# Side-chain changes in an antibody Fv directed at a Bacillaceae sulfurtransferase

The target is a sulfurtransferase from Bacillaceae, possibly a single domain of the protein. Its modelled binding site is mostly helical, with an adjoining strand and loops, and mixes aromatic side chains with small and charged ones.

Target sequence: MFIYTVSAIGAGLLYMLYKRYVPVLGVPCREDFSDQLDSNDILLDIRDYNVASKNPINGSYSIPAAYLLRYMEEIPGKQVHIVASDRLEKNWAIRVLRKKGYRVIGYSLAGCGCQ

Starting Fv: VH: EVQLVESGGGLVQPGGSLRLSCAASGFSIRDYAMNWVRQAPGKGLEWVGEIMYIGYKDTTHYAESVKGRFTISRDDSKNSLYLQMNSLKTEDTAVYYCARRKPFGSESDNPEDLEDPWGQGTTVTVSS VL: DIVMTQTPLSLSVTPGQPASISCKSSQSLLFYNGRNALNWVLQKPGQSPQRLIYEASNRDSGVPDRFSGSGSGTDFTLKISRVEAEDVGVYYCMQWLGFPTFGQGTKLEIK

Binder residues are marked HC (heavy chain) or LC (light chain), and unmarked residues belong to the target. Numbering is sequential along each chain and follows no antibody scheme. All structures and binding outcomes are computed, not measured, and reflect how a predictive model scores the interface. Each variant is made from, and compared with, the best design so far, called the incumbent.

## HC Tyr32→Phe / HC Tyr56→His

HC Tyr32→Phe / HC Tyr56→His scores about level with the starting design, which remains the incumbent. HC position 32, in CDR-H1, has no stable target contact with either ring. In CDR-H2, HC Tyr56 hydrogen-bonds to the backbone of Ser60, whereas histidine only grazes that residue. This particular bond therefore seems dispensable.

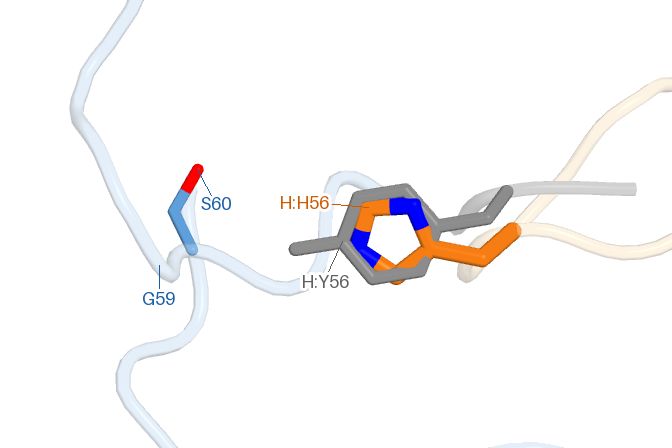
HC Tyr56→His beside Gly59 and Ser60, with the old side chain gray, the new one orange and target residues blue. Each close-up shows one of several predicted models, with close polar atoms joined by dashes; some don't hold up in repeat predictions, and the text doesn't count them.

## LC Phe31→Ile

With LC Phe31→Ile, predicted binding is essentially unchanged, and the incumbent stays. The CDR-L1 phenylalanine lies against Ala65, Ala66 and Trp92, and isoleucine keeps the last two. The pose shifts, adding a hydrogen bond from HC His61 to Glu74 and removing a backbone one between HC Tyr53 and Tyr49. A smaller hydrophobic side chain appears adequate here.

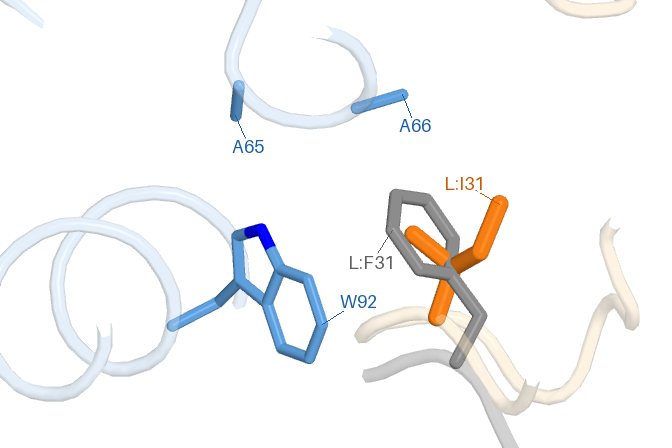
LC Phe31→Ile with target Ala65, Ala66 and Trp92.

## HC Asp31→Gly / HC Tyr32→Leu

HC Asp31→Gly / HC Tyr32→Leu is predicted to bind better and becomes the incumbent. HC position 31 only brushes Tyr49 before and after, and HC position 32 still has no persistent contact. The backbone hydrogen bond between HC Tyr53 and Tyr49 is lost. These contacts do not explain the gain, and neither change can be credited alone.

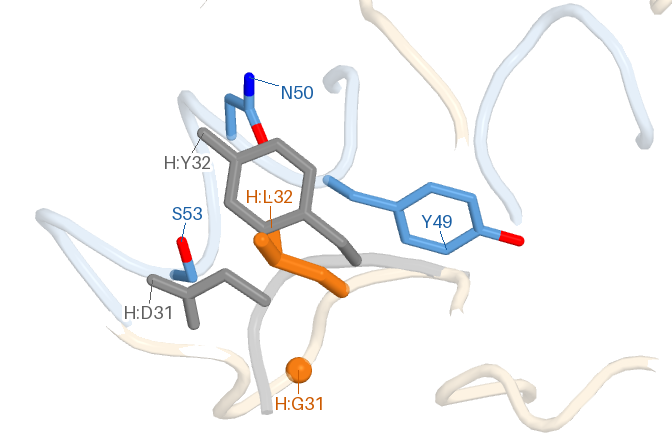
HC Asp31→Gly / HC Tyr32→Leu near target Tyr49, Asn50 and Ser53, with the old binder overlaid on the new pose.

## HC Met52→Phe / LC Phe99→Leu

HC Met52→Phe / LC Phe99→Leu scores below the incumbent and is dropped. HC Met52 rests against Tyr67 and Tyr71, and phenylalanine also reaches Ile63. In CDR-L3, LC Leu99 keeps the contact with Arg70 but gives up Tyr71. HC Gly55 loses its backbone-to-backbone hydrogen bond with Ser62, and HC Tyr56 loses its packing against Ser60 and Tyr61. The rigid ring may displace CDR-H2 from the target strand, although the LC change could also contribute.

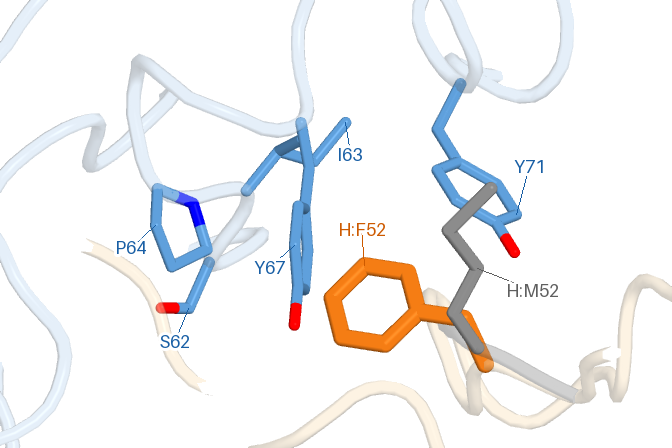
HC Met52→Phe with target Ser62, Ile63, Pro64, Tyr67 and Tyr71, the old binder overlaid on the new pose.

## HC Ile54→Phe / HC Asp113→Gln

Predicted binding is far weaker with HC Ile54→Phe / HC Asp113→Gln, so the incumbent stands. HC Ile54 contacts Ile63 and Tyr71, and phenylalanine adds Tyr61 and Glu74. HC position 113, in CDR-H3, has no stable contact in either form. HC Ala33 gains a backbone hydrogen bond to Tyr67, but HC Gly55 again parts from Ser62, and HC Tyr56 from Ser60. Extra side-chain contact seems a poor exchange for this backbone pairing.

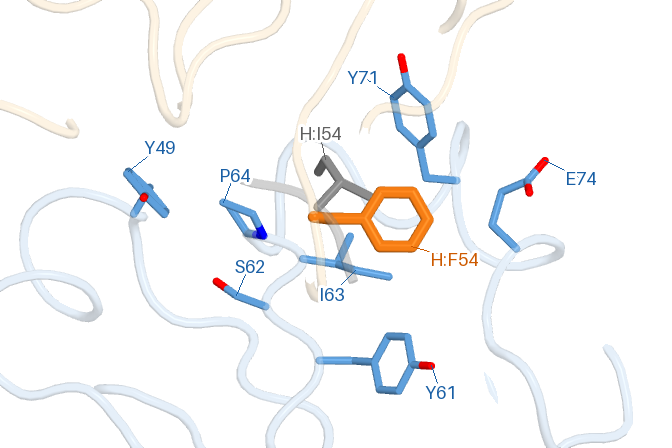
HC Ile54→Phe among target Tyr49, Tyr61, Ser62, Ile63, Pro64, Tyr71 and Glu74.

## HC Ala33→Val / LC Phe99→Pro

HC Ala33→Val / LC Phe99→Pro is predicted to bind more tightly, and both changes are carried forward. HC Ala33 has no lasting contact, whereas valine nestles against Tyr49 and Tyr67. LC Pro99 stays against Arg70 but lacks the phenylalanine's contact with Tyr71. Valine's added methyl groups plausibly fill space beside the tyrosine rings, and proline may stiffen CDR-L3, but this variant does not separate their effects.

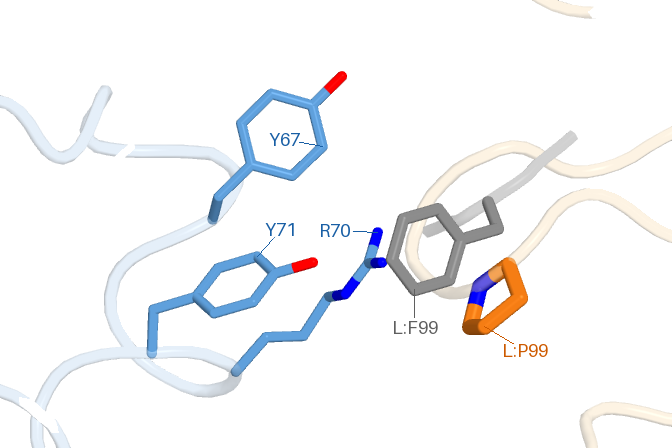
LC Phe99→Pro with target Tyr67, Arg70 and Tyr71.

## HC Gly55→Ser / HC Asn110→Trp

HC Gly55→Ser / HC Asn110→Trp scores far below the incumbent and is discarded. Serine touches Tyr61 and hydrogen-bonds to the Ser62 backbone, but glycine's main-chain pairing is gone. HC Asn110 only skims Lys54, while tryptophan leans on Asn50. The pose shifts: HC Met52 and HC Thr59 gain contacts as HC Tyr53 and HC Tyr56 lose theirs along Ser60 to Ser62. Glycine may permit a close approach that side chains hinder, though the bulky tryptophan could also move the binder.

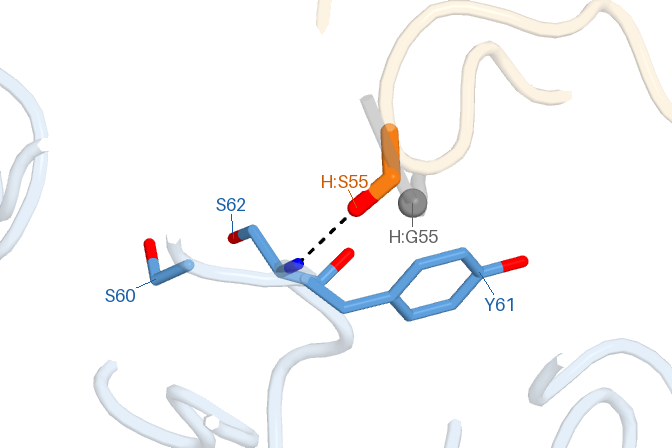
HC Gly55→Ser beside target Ser60, Tyr61 and Ser62.

## HC Gly31→Tyr / HC Pro103→Lys

The variant HC Gly31→Tyr / HC Pro103→Lys is predicted to bind much more weakly and is not kept. HC Tyr31, like the glycine, hardly reaches Tyr49. In CDR-H3, HC Pro103 sits against Asn50, whereas lysine makes only glancing contact with Asp48 and Asn50. Losing proline's packing and backbone restraint is a possible cause, but a cost from the tyrosine cannot be excluded.

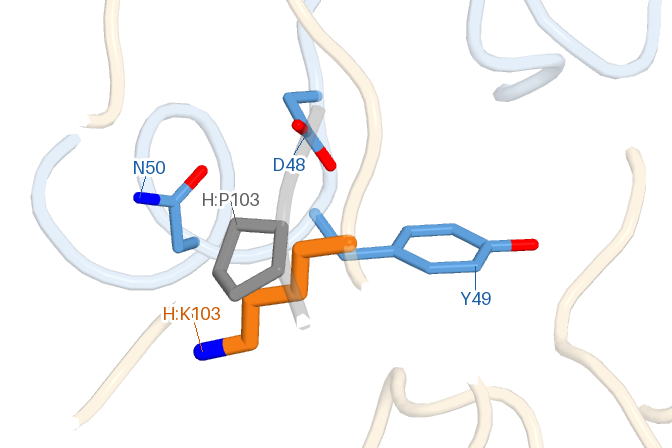
HC Pro103→Lys with target Asp48, Tyr49 and Asn50.

## HC Arg30→Gln / HC Met52→Trp

HC Arg30→Gln / HC Met52→Trp is predicted to bind far worse, leaving the incumbent in place. Glutamine loses the arginine's marginal contact with Ser53. Tryptophan keeps Tyr67 and Tyr71 and adds Tyr49 and Pro64. HC Thr59 and HC Phe104 also gain contacts, yet HC Val33 loses Tyr67 and HC Tyr53 loses Ser62. Both aromatic replacements of HC Met52 thus accompany poorer predictions, suggesting that flexible methionine fits better, although neither is tested alone.

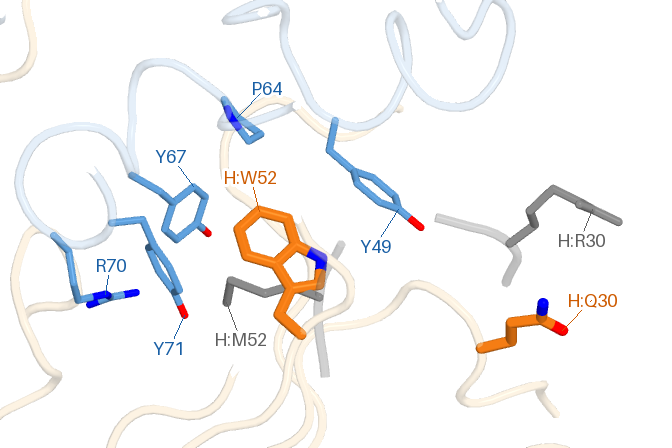
HC Met52→Trp / HC Arg30→Gln with target Tyr49, Pro64, Tyr67, Arg70 and Tyr71.

## LC Gly98→Asp

Predicted binding is stronger with LC Gly98→Asp, and this variant becomes the incumbent. The CDR-L3 glycine makes only faint contact with Arg70, whereas aspartate forms a salt bridge with it. As the sole change, it accounts for the gain, most likely by placing a negative carboxylate against the arginine's positive guanidinium group.

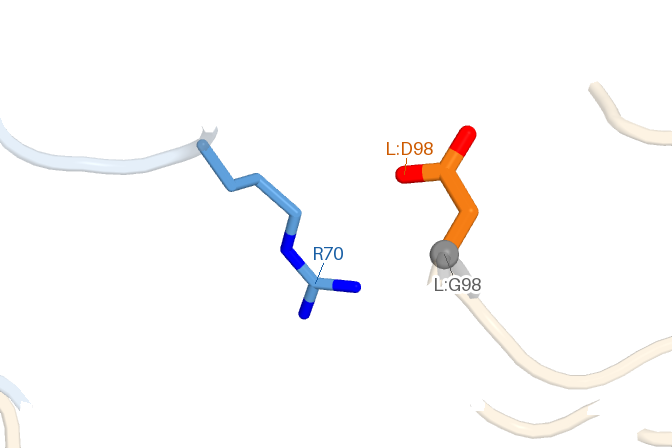
LC Gly98→Asp with target Arg70.

## HC Gly55→Arg / LC Asp98→Glu

HC Gly55→Arg / LC Asp98→Glu scores far below the incumbent and is set aside. Arginine contacts Gly59 and Tyr61 and hydrogen-bonds to the Gly59 backbone, replacing the pairing with Ser62. Glutamate keeps the negative charge but makes a backbone hydrogen bond to Arg70 instead of the salt bridge, perhaps because it is too long. Gains elsewhere, including a salt bridge from HC Lys57 to Glu74, come with lost packing by HC Val33, HC Tyr53 and HC Tyr56. Either change could drive the decline.

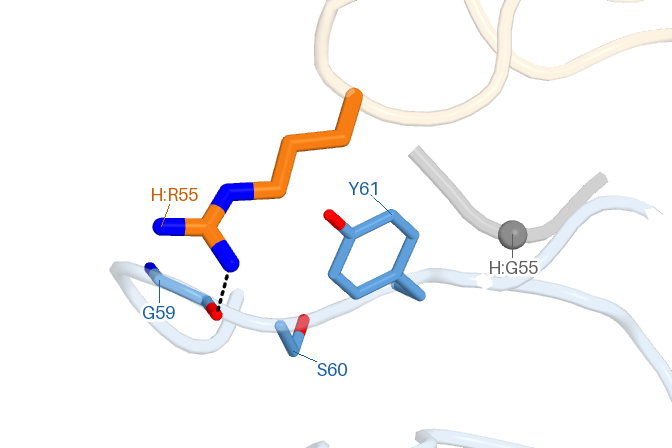
HC Gly55→Arg near target Gly59, Ser60 and Tyr61, with the old binder overlaid on the new pose.

## HC Arg101→Glu

HC Arg101→Glu alone makes predicted binding much weaker, so arginine is retained. This CDR-H3 residue makes a backbone hydrogen bond to Tyr49 and another hydrogen bond to Tyr67. Glutamate trades both for a salt bridge with Arg70. Surrounding contacts rearrange, with HC Val33 losing Tyr49, HC Tyr53 losing Ser62 and HC Tyr56 losing Tyr61. Another acid aimed at Arg70 apparently cannot replace the arginine's hold on the tyrosines.

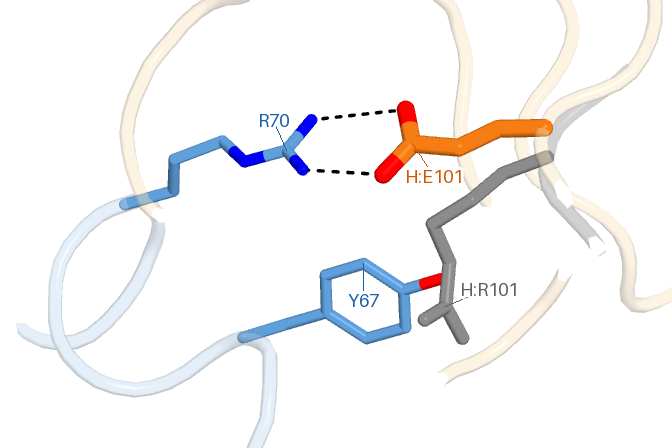
HC Arg101→Glu with target Tyr67 and Arg70, the old binder overlaid on the new pose.

## HC Tyr56→Leu / LC Asp98→Arg

With HC Tyr56→Leu / LC Asp98→Arg, the Fv is predicted to bind far more weakly, and neither change is kept. HC Tyr56 lies against Ser60 and Tyr61, while leucine finds no stable partner. LC Arg98 has a backbone hydrogen bond to Arg70 in place of the salt bridge. Hydrogen bonds from HC Gly55 to Ser62 and HC Ser106 to Asp86 disappear, despite new contacts elsewhere. Repulsion near Arg70 and a looser CDR-H2 may both contribute.

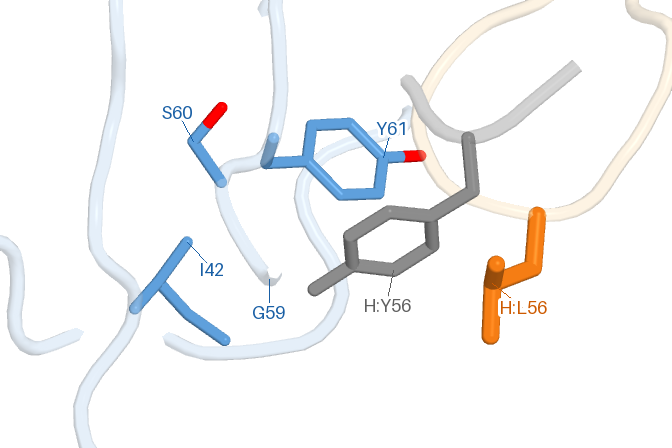
HC Tyr56→Leu with target Ile42, Gly59, Ser60 and Tyr61.

## HC Leu32→Ser / HC Tyr56→Lys

HC Leu32→Ser / HC Tyr56→Lys is predicted to bind worse and is dropped. In the incumbent, HC Leu32 now rests against Tyr49, a contact serine lacks. Lysine only brushes Gly59, Ser60 and Tyr61. HC Met52 loses Tyr71 and CDR-H3 loses hydrogen bonds to Asp86 and Asn50, although HC Asp113 gains a salt bridge with Lys54. Reduced packing at either changed position could explain the outcome.

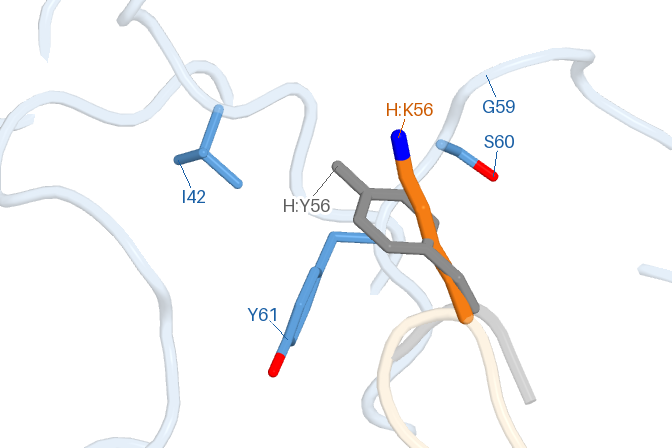
HC Tyr56→Lys with target Ile42, Gly59, Ser60 and Tyr61.

## HC Val33→Ala / LC Phe31→His

HC Val33→Ala / LC Phe31→His scores about the same as the incumbent, which is retained. Alanine keeps Tyr49 but loses Tyr67, and histidine keeps Ala66 but loses Ala65 and Trp92. A new salt bridge from HC Asp113 to Lys54 may compensate, or the lost contacts may matter little. This cautions against crediting HC Val33 alone for the earlier gain.

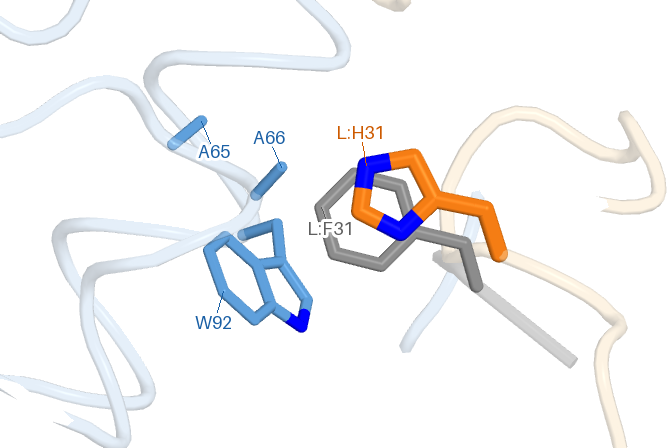
LC Phe31→His with target Ala65, Ala66 and Trp92.

## The final design

The best design combines HC Asp31→Gly / HC Tyr32→Leu / HC Ala33→Val / LC Gly98→Asp / LC Phe99→Pro. It scores far above the start, and its interface is modelled with confidence.

Final Fv: VH: EVQLVESGGGLVQPGGSLRLSCAASGFSIRGLVMNWVRQAPGKGLEWVGEIMYIGYKDTTHYAESVKGRFTISRDDSKNSLYLQMNSLKTEDTAVYYCARRKPFGSESDNPEDLEDPWGQGTTVTVSS VL: DIVMTQTPLSLSVTPGQPASISCKSSQSLLFYNGRNALNWVLQKPGQSPQRLIYEASNRDSGVPDRFSGSGSGTDFTLKISRVEAEDVGVYYCMQWLDPPTFGQGTKLEIK

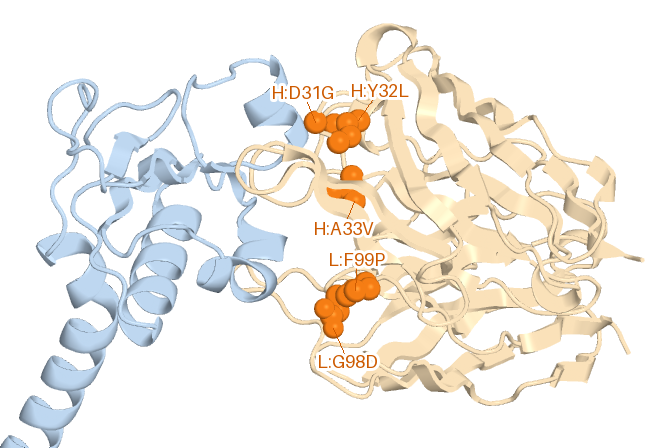
The final complex, with the target pale blue, the binder pale orange and side chains that differ from the start as orange spheres.

## What this target wants from a binder

The predictions favor well-placed acids around Arg70, supplied by HC Glu50 and LC Asp98. At Tyr49, Tyr67 and Tyr71, they favor hydrogen bonding from HC Arg101 and nonaromatic hydrophobic packing from HC Leu32, HC Val33, HC Met52 and HC Ile54. Along Ser60 to Ser62, they favor HC Gly55 for backbone pairing and a ring at HC position 56. HC Pro103 sits against Tyr49 and Asn50, while LC Phe31 and LC Tyr32 cover Ala65 and Trp92. LC position 31 and HC position 33 appear to tolerate smaller residues.

The predictions disfavor glutamate at HC position 101. Less certainly, because the changes come in pairs, they also disfavor aromatic bulk at HC positions 52 and 54, replacing HC Gly55 or HC Pro103, and a longer or positive side chain at LC position 98. Overall, they favor added contacts that leave the backbone pairing and tyrosine contacts intact.